The target was acyl carrier protein, with the sequence: MTVDQQQVLDALRPLCAEVMSVPLERVVASARLVADLGADSLDLTELEVAIEATFGVRPEAAQVRSVSTVEDVVRLIMELRAGSQPSVAV

The starting design was an 88-residue minibinder: SLSPREQVRLKNRYLRAFDPMIYDARTSPERGSPPTRRLIGILEALREVADGLTPAEFARKAARFEKILLFLEARGLIPDPLAYVRAQ

Folding the sequences together gives this model.
Amino acid sequence: MTVDQQQVLDALRPLCAEVMSVPLERVVASARLVADLGADSLDLTELEVAIEATFGVRPEAAQVRSVSTVEDVVRLIMELRAGSQPSVAV
Amino acid sequence: SLSPREQVRLKNRYLRAFDPMIYDARTSPERGSPPTRRLIGILEALREVADGLTPAEFARKAARFEKILLFLEARGLIPDPLAYVRAQ
């Protein structure tokens, strides 16, 4: 995992723990949102909003619902950040 | 804490509010845009979840529904969604 991916993971883990009401220790990269952390539709909707608020990306609901693991969410965030326009000259 | 009757009223207030939120989004000039379609999808998901909860379960989760609506407002997707809730 790259340094940038680790930084995203470190910021994402507490969001997942809060949204799904699980201990932070359970939010490992390989943890499955639904199968391991017990995410339901409300959890996934809240997570979608929290990701936008925290990382400045706009995932579609279909994208969030297609991910399986915490690491998959990290990759989605990284892809969305890479696809956004770089900062323009001030 | 809420009585059982107050829990039913709270759940029904939110359920009734989702309909005009969705209607206004679907009839707006931006109705075909990706942000508006995203808004509609989120509102429909919230309504489906809320409908499937008992009044007691909804009451325990109501703050999360409010939080999501406020985040949608903060991102400019829907103006003043809690006004829809208050109007019920």

All structures and binding effects described here came from computation, and none was measured.

The first variant, V49I+R64K, altered binder Val49 in helix 2, which lay against target Ser41, and binder Arg64 in helix 3, which touched target Leu42 and formed salt bridges with Asp43 and Glu46. Predicted engagement of the target intensified greatly, and the variant became the incumbent, the best design so far and the base for further mutation. Ile49 reached target Leu42 as well as Ser41. Lys64 kept the arginine's contacts, settled against target Glu46 and hydrogen-bonded to the backbone of Val19. Lysine's compact charged tip may have suited this acidic site, although the effects of the mutations were not separated.

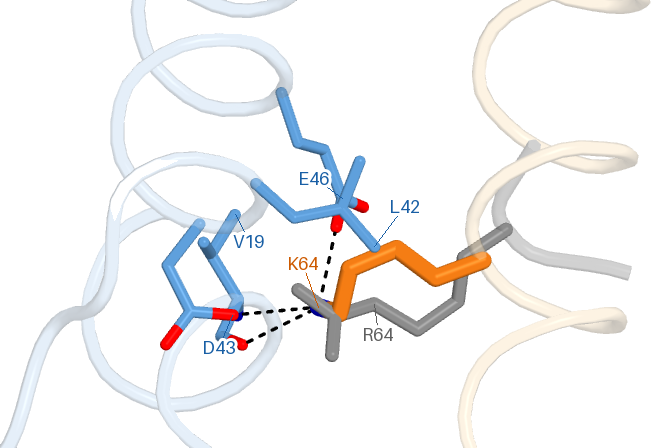
R64K is shown with the old side chain in gray, the new one in orange, and target Val19, Leu42, Asp43 and Glu46 in blue. In every panel, a dashed line is a polar contact in that particular model; the text follows the consensus of the predictions, so the two can differ.

R38E+I49V changed two helix 2 residues. Binder Arg38 had paired with target Glu48 and Glu52, touched Arg58 and hydrogen-bonded to the Pro59 backbone, while Ile49 had met target Ser41 and Leu42. The variant was predicted to hold the target far more loosely than the incumbent did. Binder Val49 kept the isoleucine's partners, but Glu38 lost the salt bridges and hydrogen bond and brought a negative charge near target Glu48. Exchanging attraction for repulsion was the likelier cause.

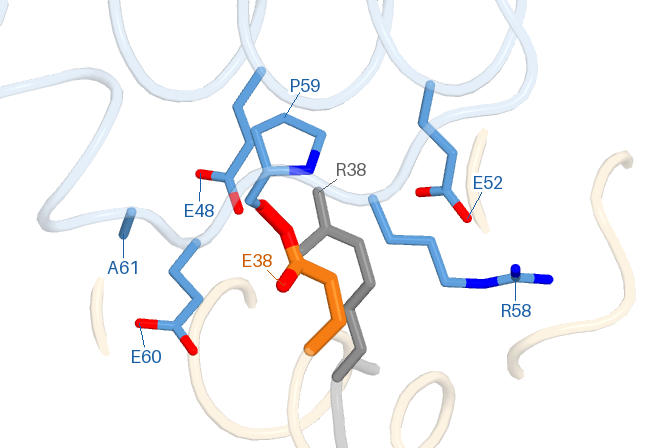
R38E is shown with target Glu48, Glu52, Arg58 and Pro59.

R75Y replaced binder Arg75 in helix 3, which formed a salt bridge with target Glu52 and rested on Ala53. With the incumbent as the baseline, the mutation lowered predicted affinity. Tyr75 still touched the same residues, but its neutral ring could not form an ion pair, which probably accounted for the decline.

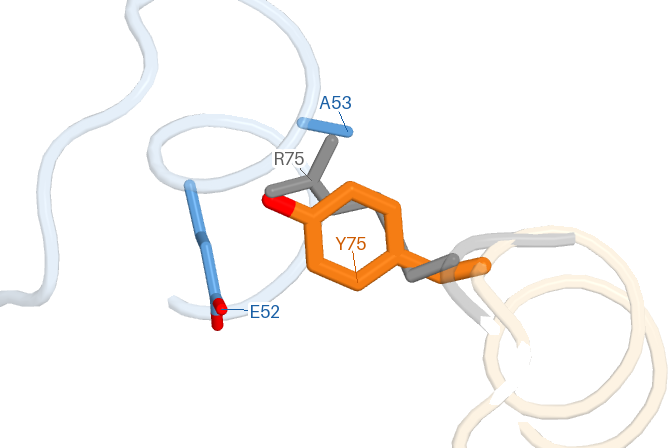
R75Y appears beside target Glu52 and Ala53.

P34L+K67L placed leucines at binder Pro34 in helix 2, which grazed target Arg58, and binder Lys67 in helix 3, which paired with target Glu18 and Glu46. Swapped into the incumbent, the changes impaired modelled binding. Leu34 stayed marginal, while Leu67 lost the salt bridges and only brushed target Glu46. Binder Arg38 and Lys64 also lost packing against target Glu52 and Glu46, respectively. Removing a positive charge beside acidic residues was a plausible cause, though it was not tested alone.

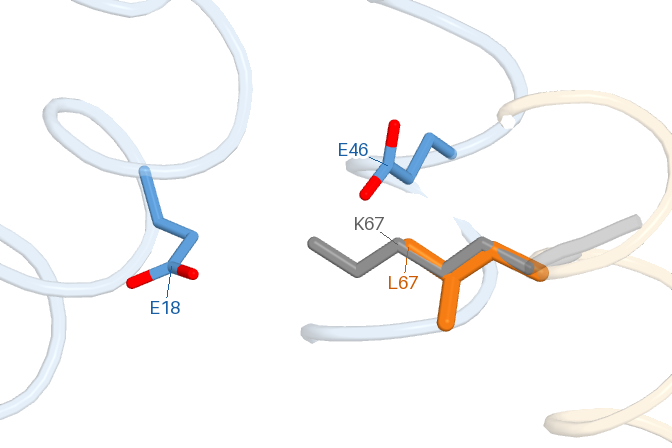
K67L is drawn with target Glu18 and Glu46.

F71A removed the ring of binder Phe71 in helix 3, which lay across target Val49 and Ala50. The prediction made this variant likely a better binder than the incumbent, and the mutation was carried forward. Ala71 scarcely reached target Val49, and binder Arg38 lost its packing against target Glu52, so the contacts did not explain the gain. The bulky ring may have fitted awkwardly against the target helix.

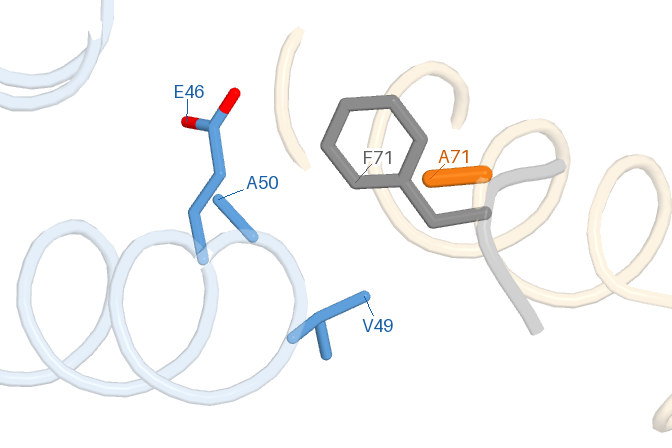
F71A is shown facing target Glu46, Val49 and Ala50.

K64N+R75M neutralized two helix 3 positions. Binder Lys64 had engaged target Val19, Leu42, Asp43 and Glu46, and binder Arg75 had paired with target Glu52 and touched Ala53. Computed engagement of the target waned relative to the incumbent. Asn64 retained target Leu42 and hydrogen-bonded to Glu46, but lacked the salt bridges and the backbone bond. Met75 touched target Glu52 and Ala53 without an ion pair. Weaker charge complementarity at either position could have been responsible.

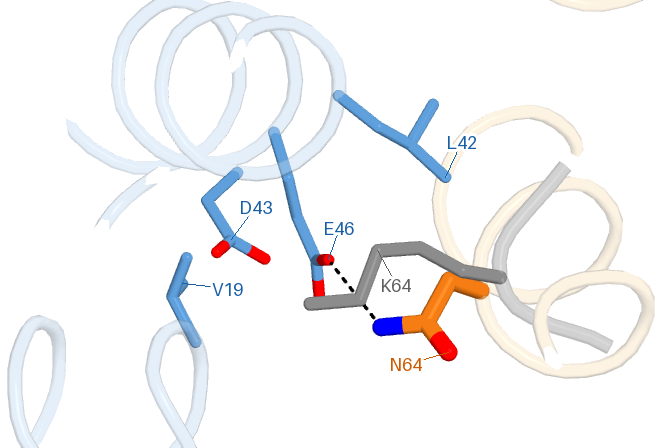
K64N is shown among target Val19, Leu42, Asp43 and Glu46.

I68V shortened binder Ile68, a helix 3 residue seated against target Leu42 and Glu46. After the mutation, the binder was expected to hold the target more loosely than the incumbent did. Val68 still met target Glu46 but no longer reached Leu42, suggesting that the extra carbon of isoleucine completed a useful hydrophobic contact.

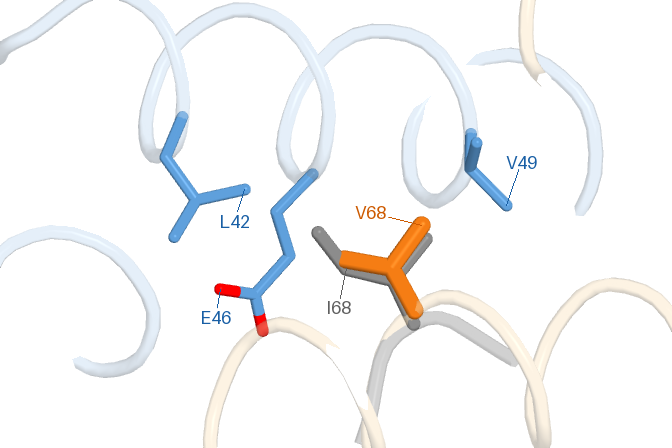
I68V appears with target Leu42, Glu46 and Val49.

R38T+I49L replaced binder Arg38, the partner of target Glu48, Glu52, Arg58 and the Pro59 backbone, and binder Ile49, which touched target Ser41 and Leu42. Against the incumbent baseline, the pair reduced predicted affinity. Leu49 preserved the isoleucine's contacts, whereas Thr38 kept only target Arg58. The loss probably reflected a short, neutral side chain where a long, basic one had reached the glutamates, although leucine's different shape may have contributed.

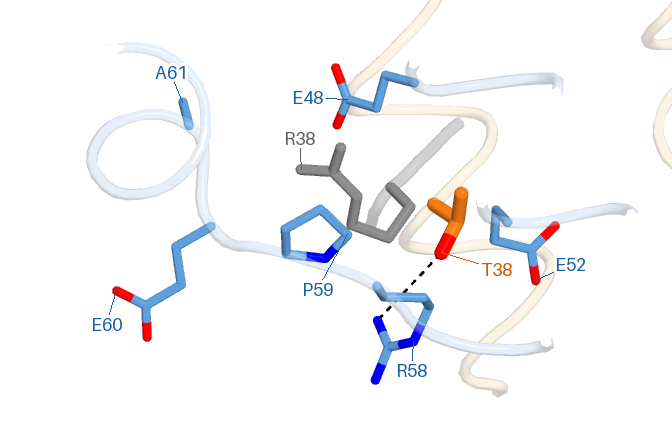
R38T is drawn with target Glu48, Glu52, Arg58 and Pro59.

P35W+I42H altered helix 2 at binder Pro35, which had no persistent contact with the target, and binder Ile42, which touched target Val49. Introduced into the incumbent, the changes boosted predicted binding, and both were carried forward. Trp35 spread over target Glu52, Val57 and Arg58. His42 kept target Val49 and added packing and a hydrogen bond with Glu52. The broad indole surface and the new polar contact could each have helped.

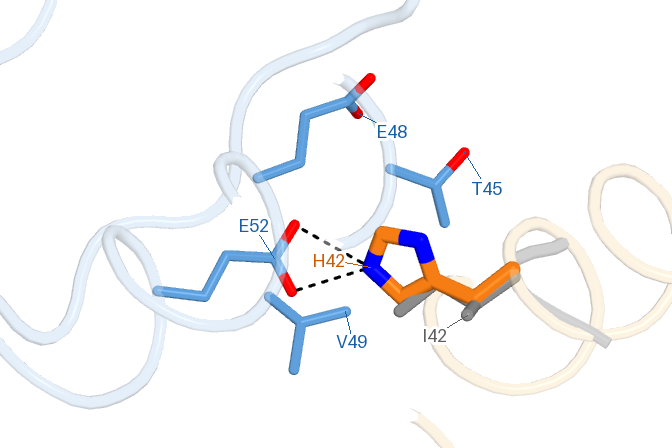
I42H is shown with target Thr45, Glu48, Val49 and Glu52.

F65L+R75K changed binder Phe65 in helix 3, which leaned on target Leu42, and binder Arg75, which in this incumbent contacted only target Ala53. By prediction, the variant was likely a poorer binder than the incumbent. Leu65 made only glancing contact with target Leu42, while Lys75 kept target Ala53 and gained a salt bridge with Glu52. Binder Trp35 shifted from target Val57 to Gly56, and binder Arg38 lost target Arg58. Reduced cover of target Leu42 may have outweighed the new ion pair.

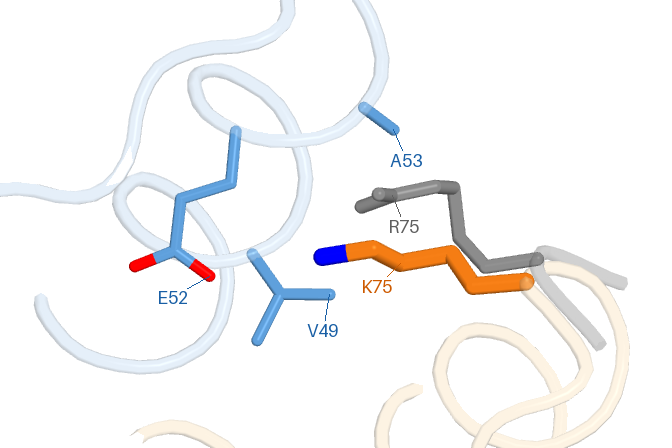
R75K appears beside target Val49, Glu52 and Ala53.

I49K+R75M replaced binder Ile49, then resting on target Ser41, and binder Arg75, next to target Ala53. Modelled engagement of the target waned sharply compared with the incumbent. Lys49 touched target Ser41 and Leu42 and hydrogen-bonded to Thr45, and Met75 touched target Glu52 and Ala53. Binder Lys64 lost its packing against target Glu46. These contacts did not readily explain so large a loss. One possible cost was drawing Lys49 partly out of water without an acidic partner.

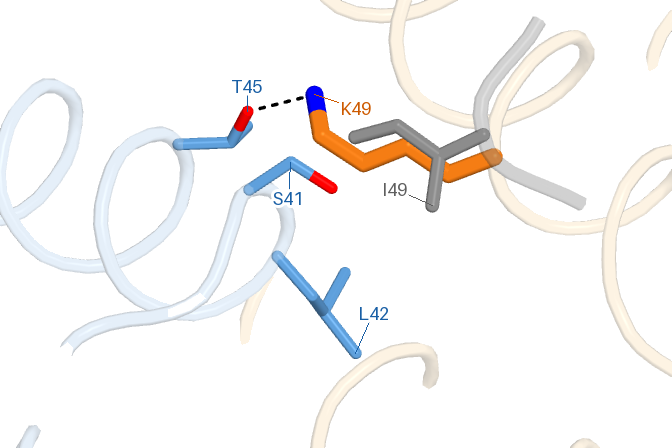
I49K is drawn with target Ser41, Leu42 and Thr45.

K64R+A71E changed binder Lys64, which bonded to the target Val19 backbone while engaging Leu42, Asp43 and Glu46, and binder Ala71, which just reached target Val49. The resulting binder was predicted to grip the target much more loosely than the incumbent did. Arg64 kept the salt bridges but lost the backbone bond and the packing against target Glu46. Glu71 lay against target Val49 and Ala53, placing a carboxylate on a nonpolar patch of an otherwise acidic face. Either change, or both, could have been costly.

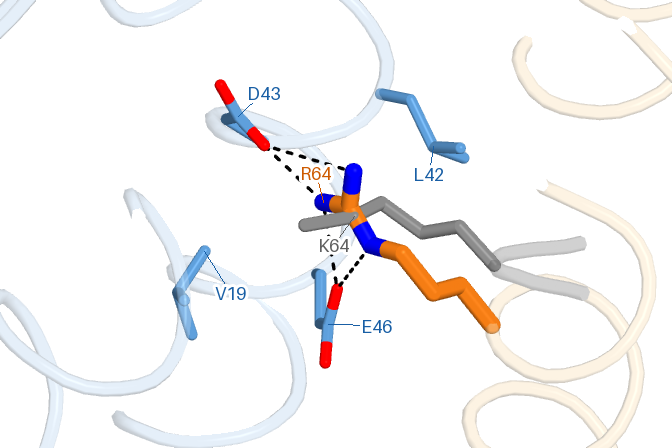
K64R is shown among target Val19, Leu42, Asp43 and Glu46.

K61H+R75W put rings into helix 3 at binder Lys61, which paired with target Asp40 and touched Leu42, and at binder Arg75, which touched target Ala53. Relative to the incumbent, the pair greatly lowered computed affinity. His61 retained target Leu42 without the salt bridge, and Trp75 contacted target Glu52 instead of Ala53. Histidine is shorter than lysine and mostly uncharged at neutral pH, so lost attraction at both positions was a reasonable explanation.

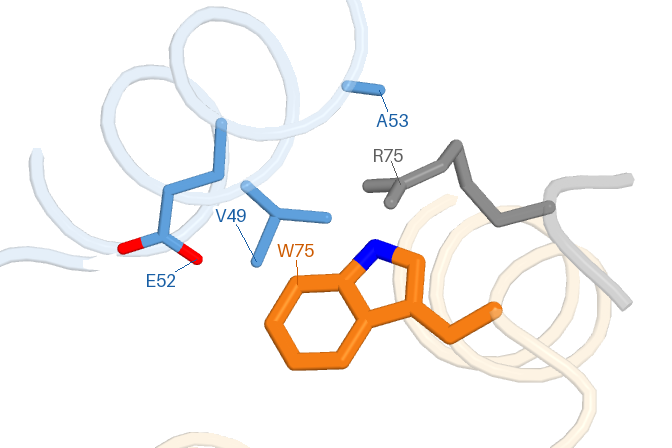
R75W appears with target Val49, Glu52 and Ala53.

G32D+P34S altered binder Gly32, a loop residue with no lasting target contact, and binder Pro34, which lay against target Arg58. Placed in the incumbent, the changes did not appreciably alter predicted binding, and they were not retained. Asp32 likewise found no regular partner, while Ser34 kept the contact with target Arg58 and added a hydrogen bond to it. A bond at the rim of the interface, where water competes, may have been worth little.

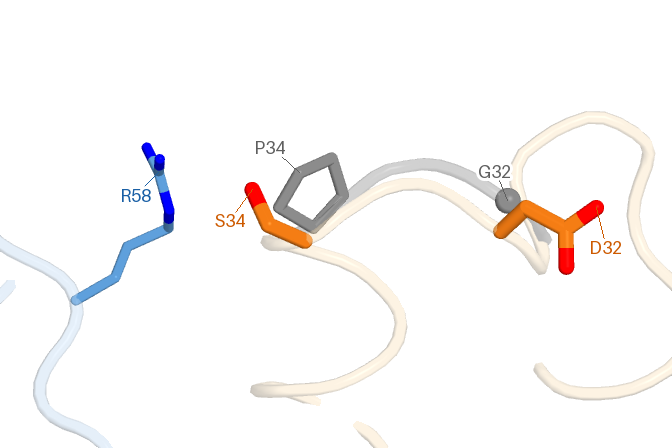
G32D+P34S is shown with target Arg58.

R38K+K67R exchanged basic residues at binder Arg38, which paired with target Glu48 and Glu52 and touched Arg58, and binder Lys67, which paired with target Glu18 and Glu46. The variant was predicted to be roughly on par with the incumbent, which stayed in place. Lys38 kept the salt bridges, lost target Arg58 and bonded to the Pro59 backbone. Arg67 paired with target Glu46 alone. Positive charge appeared to matter more here than the choice of side chain, although offsetting effects were possible.

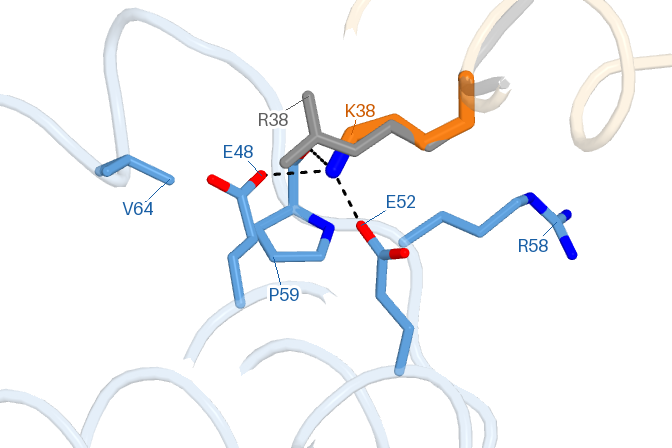
R38K is drawn with target Glu48, Glu52, Arg58 and Pro59.

R38Y+H42D replaced binder Arg38, with its salt bridges to target Glu48 and Glu52, and binder His42, which touched target Val49 and hydrogen-bonded to Glu52. Predicted engagement of the target fell far below that of the incumbent. The variant could not be placed reliably on the target, so its contacts were unknown. On chemical grounds, removing a positive charge and adding a negative one near these glutamates was probably unfavorable.

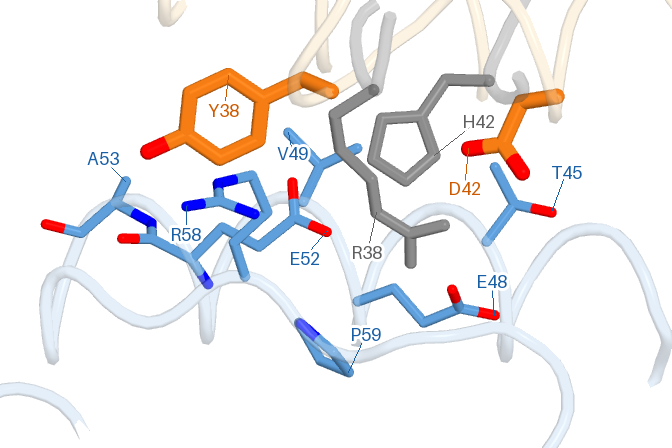
R38Y+H42D is overlaid on the earlier design's pose, with target Glu48, Val49, Glu52 and Arg58 among the residues drawn.

H42Y+R75S changed binder His42, the neighbor of target Val49 and Glu52, and binder Arg75, which rested on target Ala53. In the model, this binder held the target less tightly than the incumbent did. Tyr42 preserved the histidine's contacts, reached target Glu48 and hydrogen-bonded to its backbone. However, Ser75 hardly reached target Ala53, and binder Trp35 lost target Val57. Those losses, or the missing charge at position 75, may have outweighed anything tyrosine added.

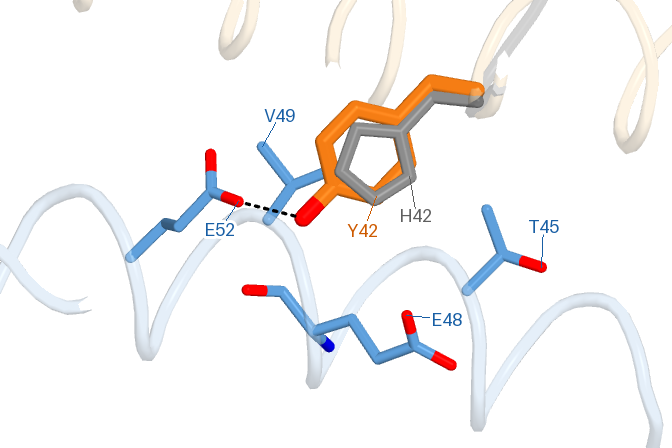
H42Y appears with target Thr45, Glu48, Val49 and Glu52.

P34Q+K61Y replaced binder Pro34, adjacent to target Arg58, and binder Lys61, which paired with target Asp40 and touched Leu42. Taking the incumbent as the baseline, predicted affinity dropped steeply. No dependable bound arrangement emerged, leaving no contacts to interpret. Because binder position 34 had accepted serine, and the other variant lacking Lys61 had also fared very poorly, removal of the lysine was the stronger suspect.

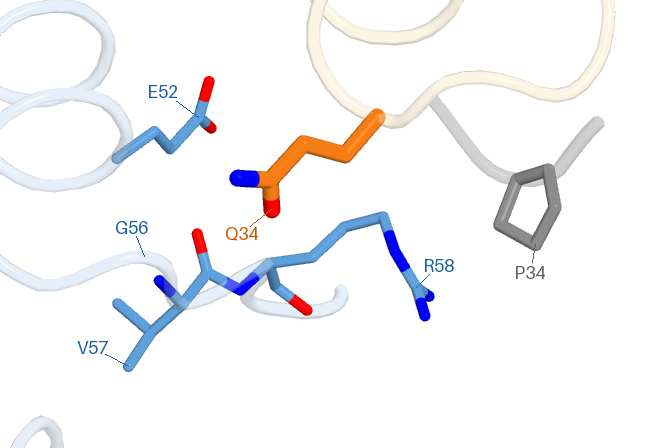
P34Q is overlaid on the earlier design's pose beside target Glu52, Gly56, Val57 and Arg58.

H42I restored the starting residue in place of binder His42, which lay against target Val49 and Glu52 and hydrogen-bonded to the latter. Swapped into the incumbent, the change weakened computed binding. Ile42 touched only target Val49, and binder Trp35 lost target Glu52 and Val57. This single mutation showed that histidine contributed when Trp35 was present, probably through its hydrogen bond and perhaps by helping to seat the tryptophan.

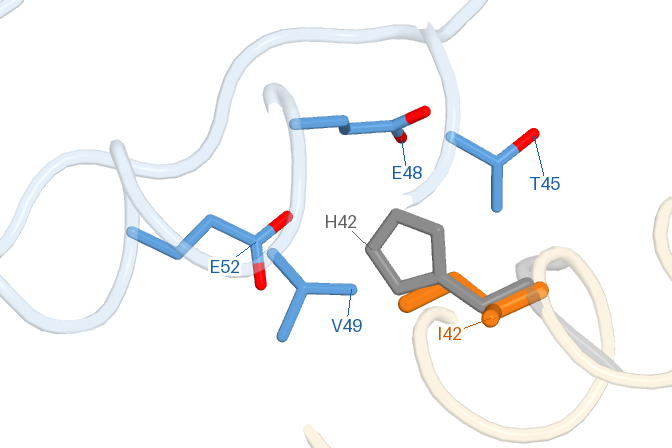
H42I is shown with target Thr45, Glu48, Val49 and Glu52.

The best design overall was the incumbent established by P35W+I42H, which differed from the start by P35W+I42H+V49I+R64K+F71A. It was predicted to bind far better than the starting design, and its interface was modelled with confidence.

Its sequence was: SLSPREQVRLKNRYLRAFDPMIYDARTSPERGSPWTRRLIGHLEALREIADGLTPAEFARKAAKFEKILLALEARGLIPDPLAYVRAQ

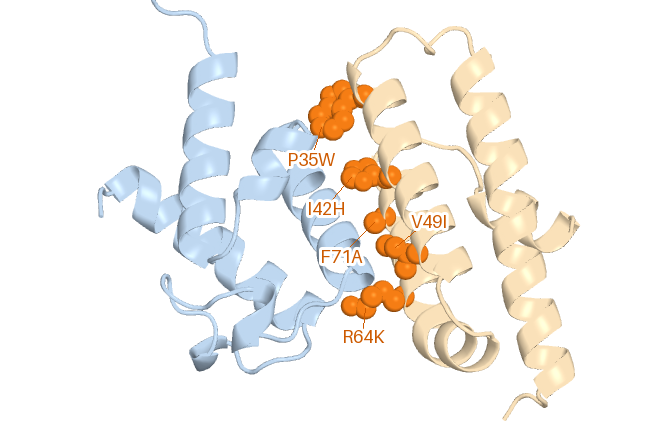
The whole final complex is shown with the target in pale blue, the binder in pale orange, and the side chains that differ from the start as orange spheres.

Taken together, the predictions favored a binder that met the target's acidic residues with positive charges from helices 2 and 3. These were arginine or lysine at binder position 38 for target Glu48 and Glu52, Lys61 for target Asp40, Lys64 for target Asp43 and Glu46, and a basic residue at 67 for target Glu46. At 64, lysine also reached the target Val19 backbone, which arginine and asparagine did not. Most of these preferences were inferred from paired mutations. Single mutations supported histidine over isoleucine at 42 and arginine over tyrosine at 75, both near target Glu52.

Among the charges, the predictions favored nonpolar side chains of fitting size. Binder Phe65 and Ile68 covered target Leu42, binder Ile49, Leu46 and Leu72 met target Ser41, Thr45 and Val49, respectively, and binder Trp35 extended to the target loop at Val57 and Arg58. Binder position 71 did best with a small alanine. The changes to avoid, as judged from the variants containing them, were acidic residues at 38, 42 or 71, lysine at 49, shorter side chains at 65 or 68, a bulky ring at 71, and loss of positive charge at 38, 61, 64, 67 or 75.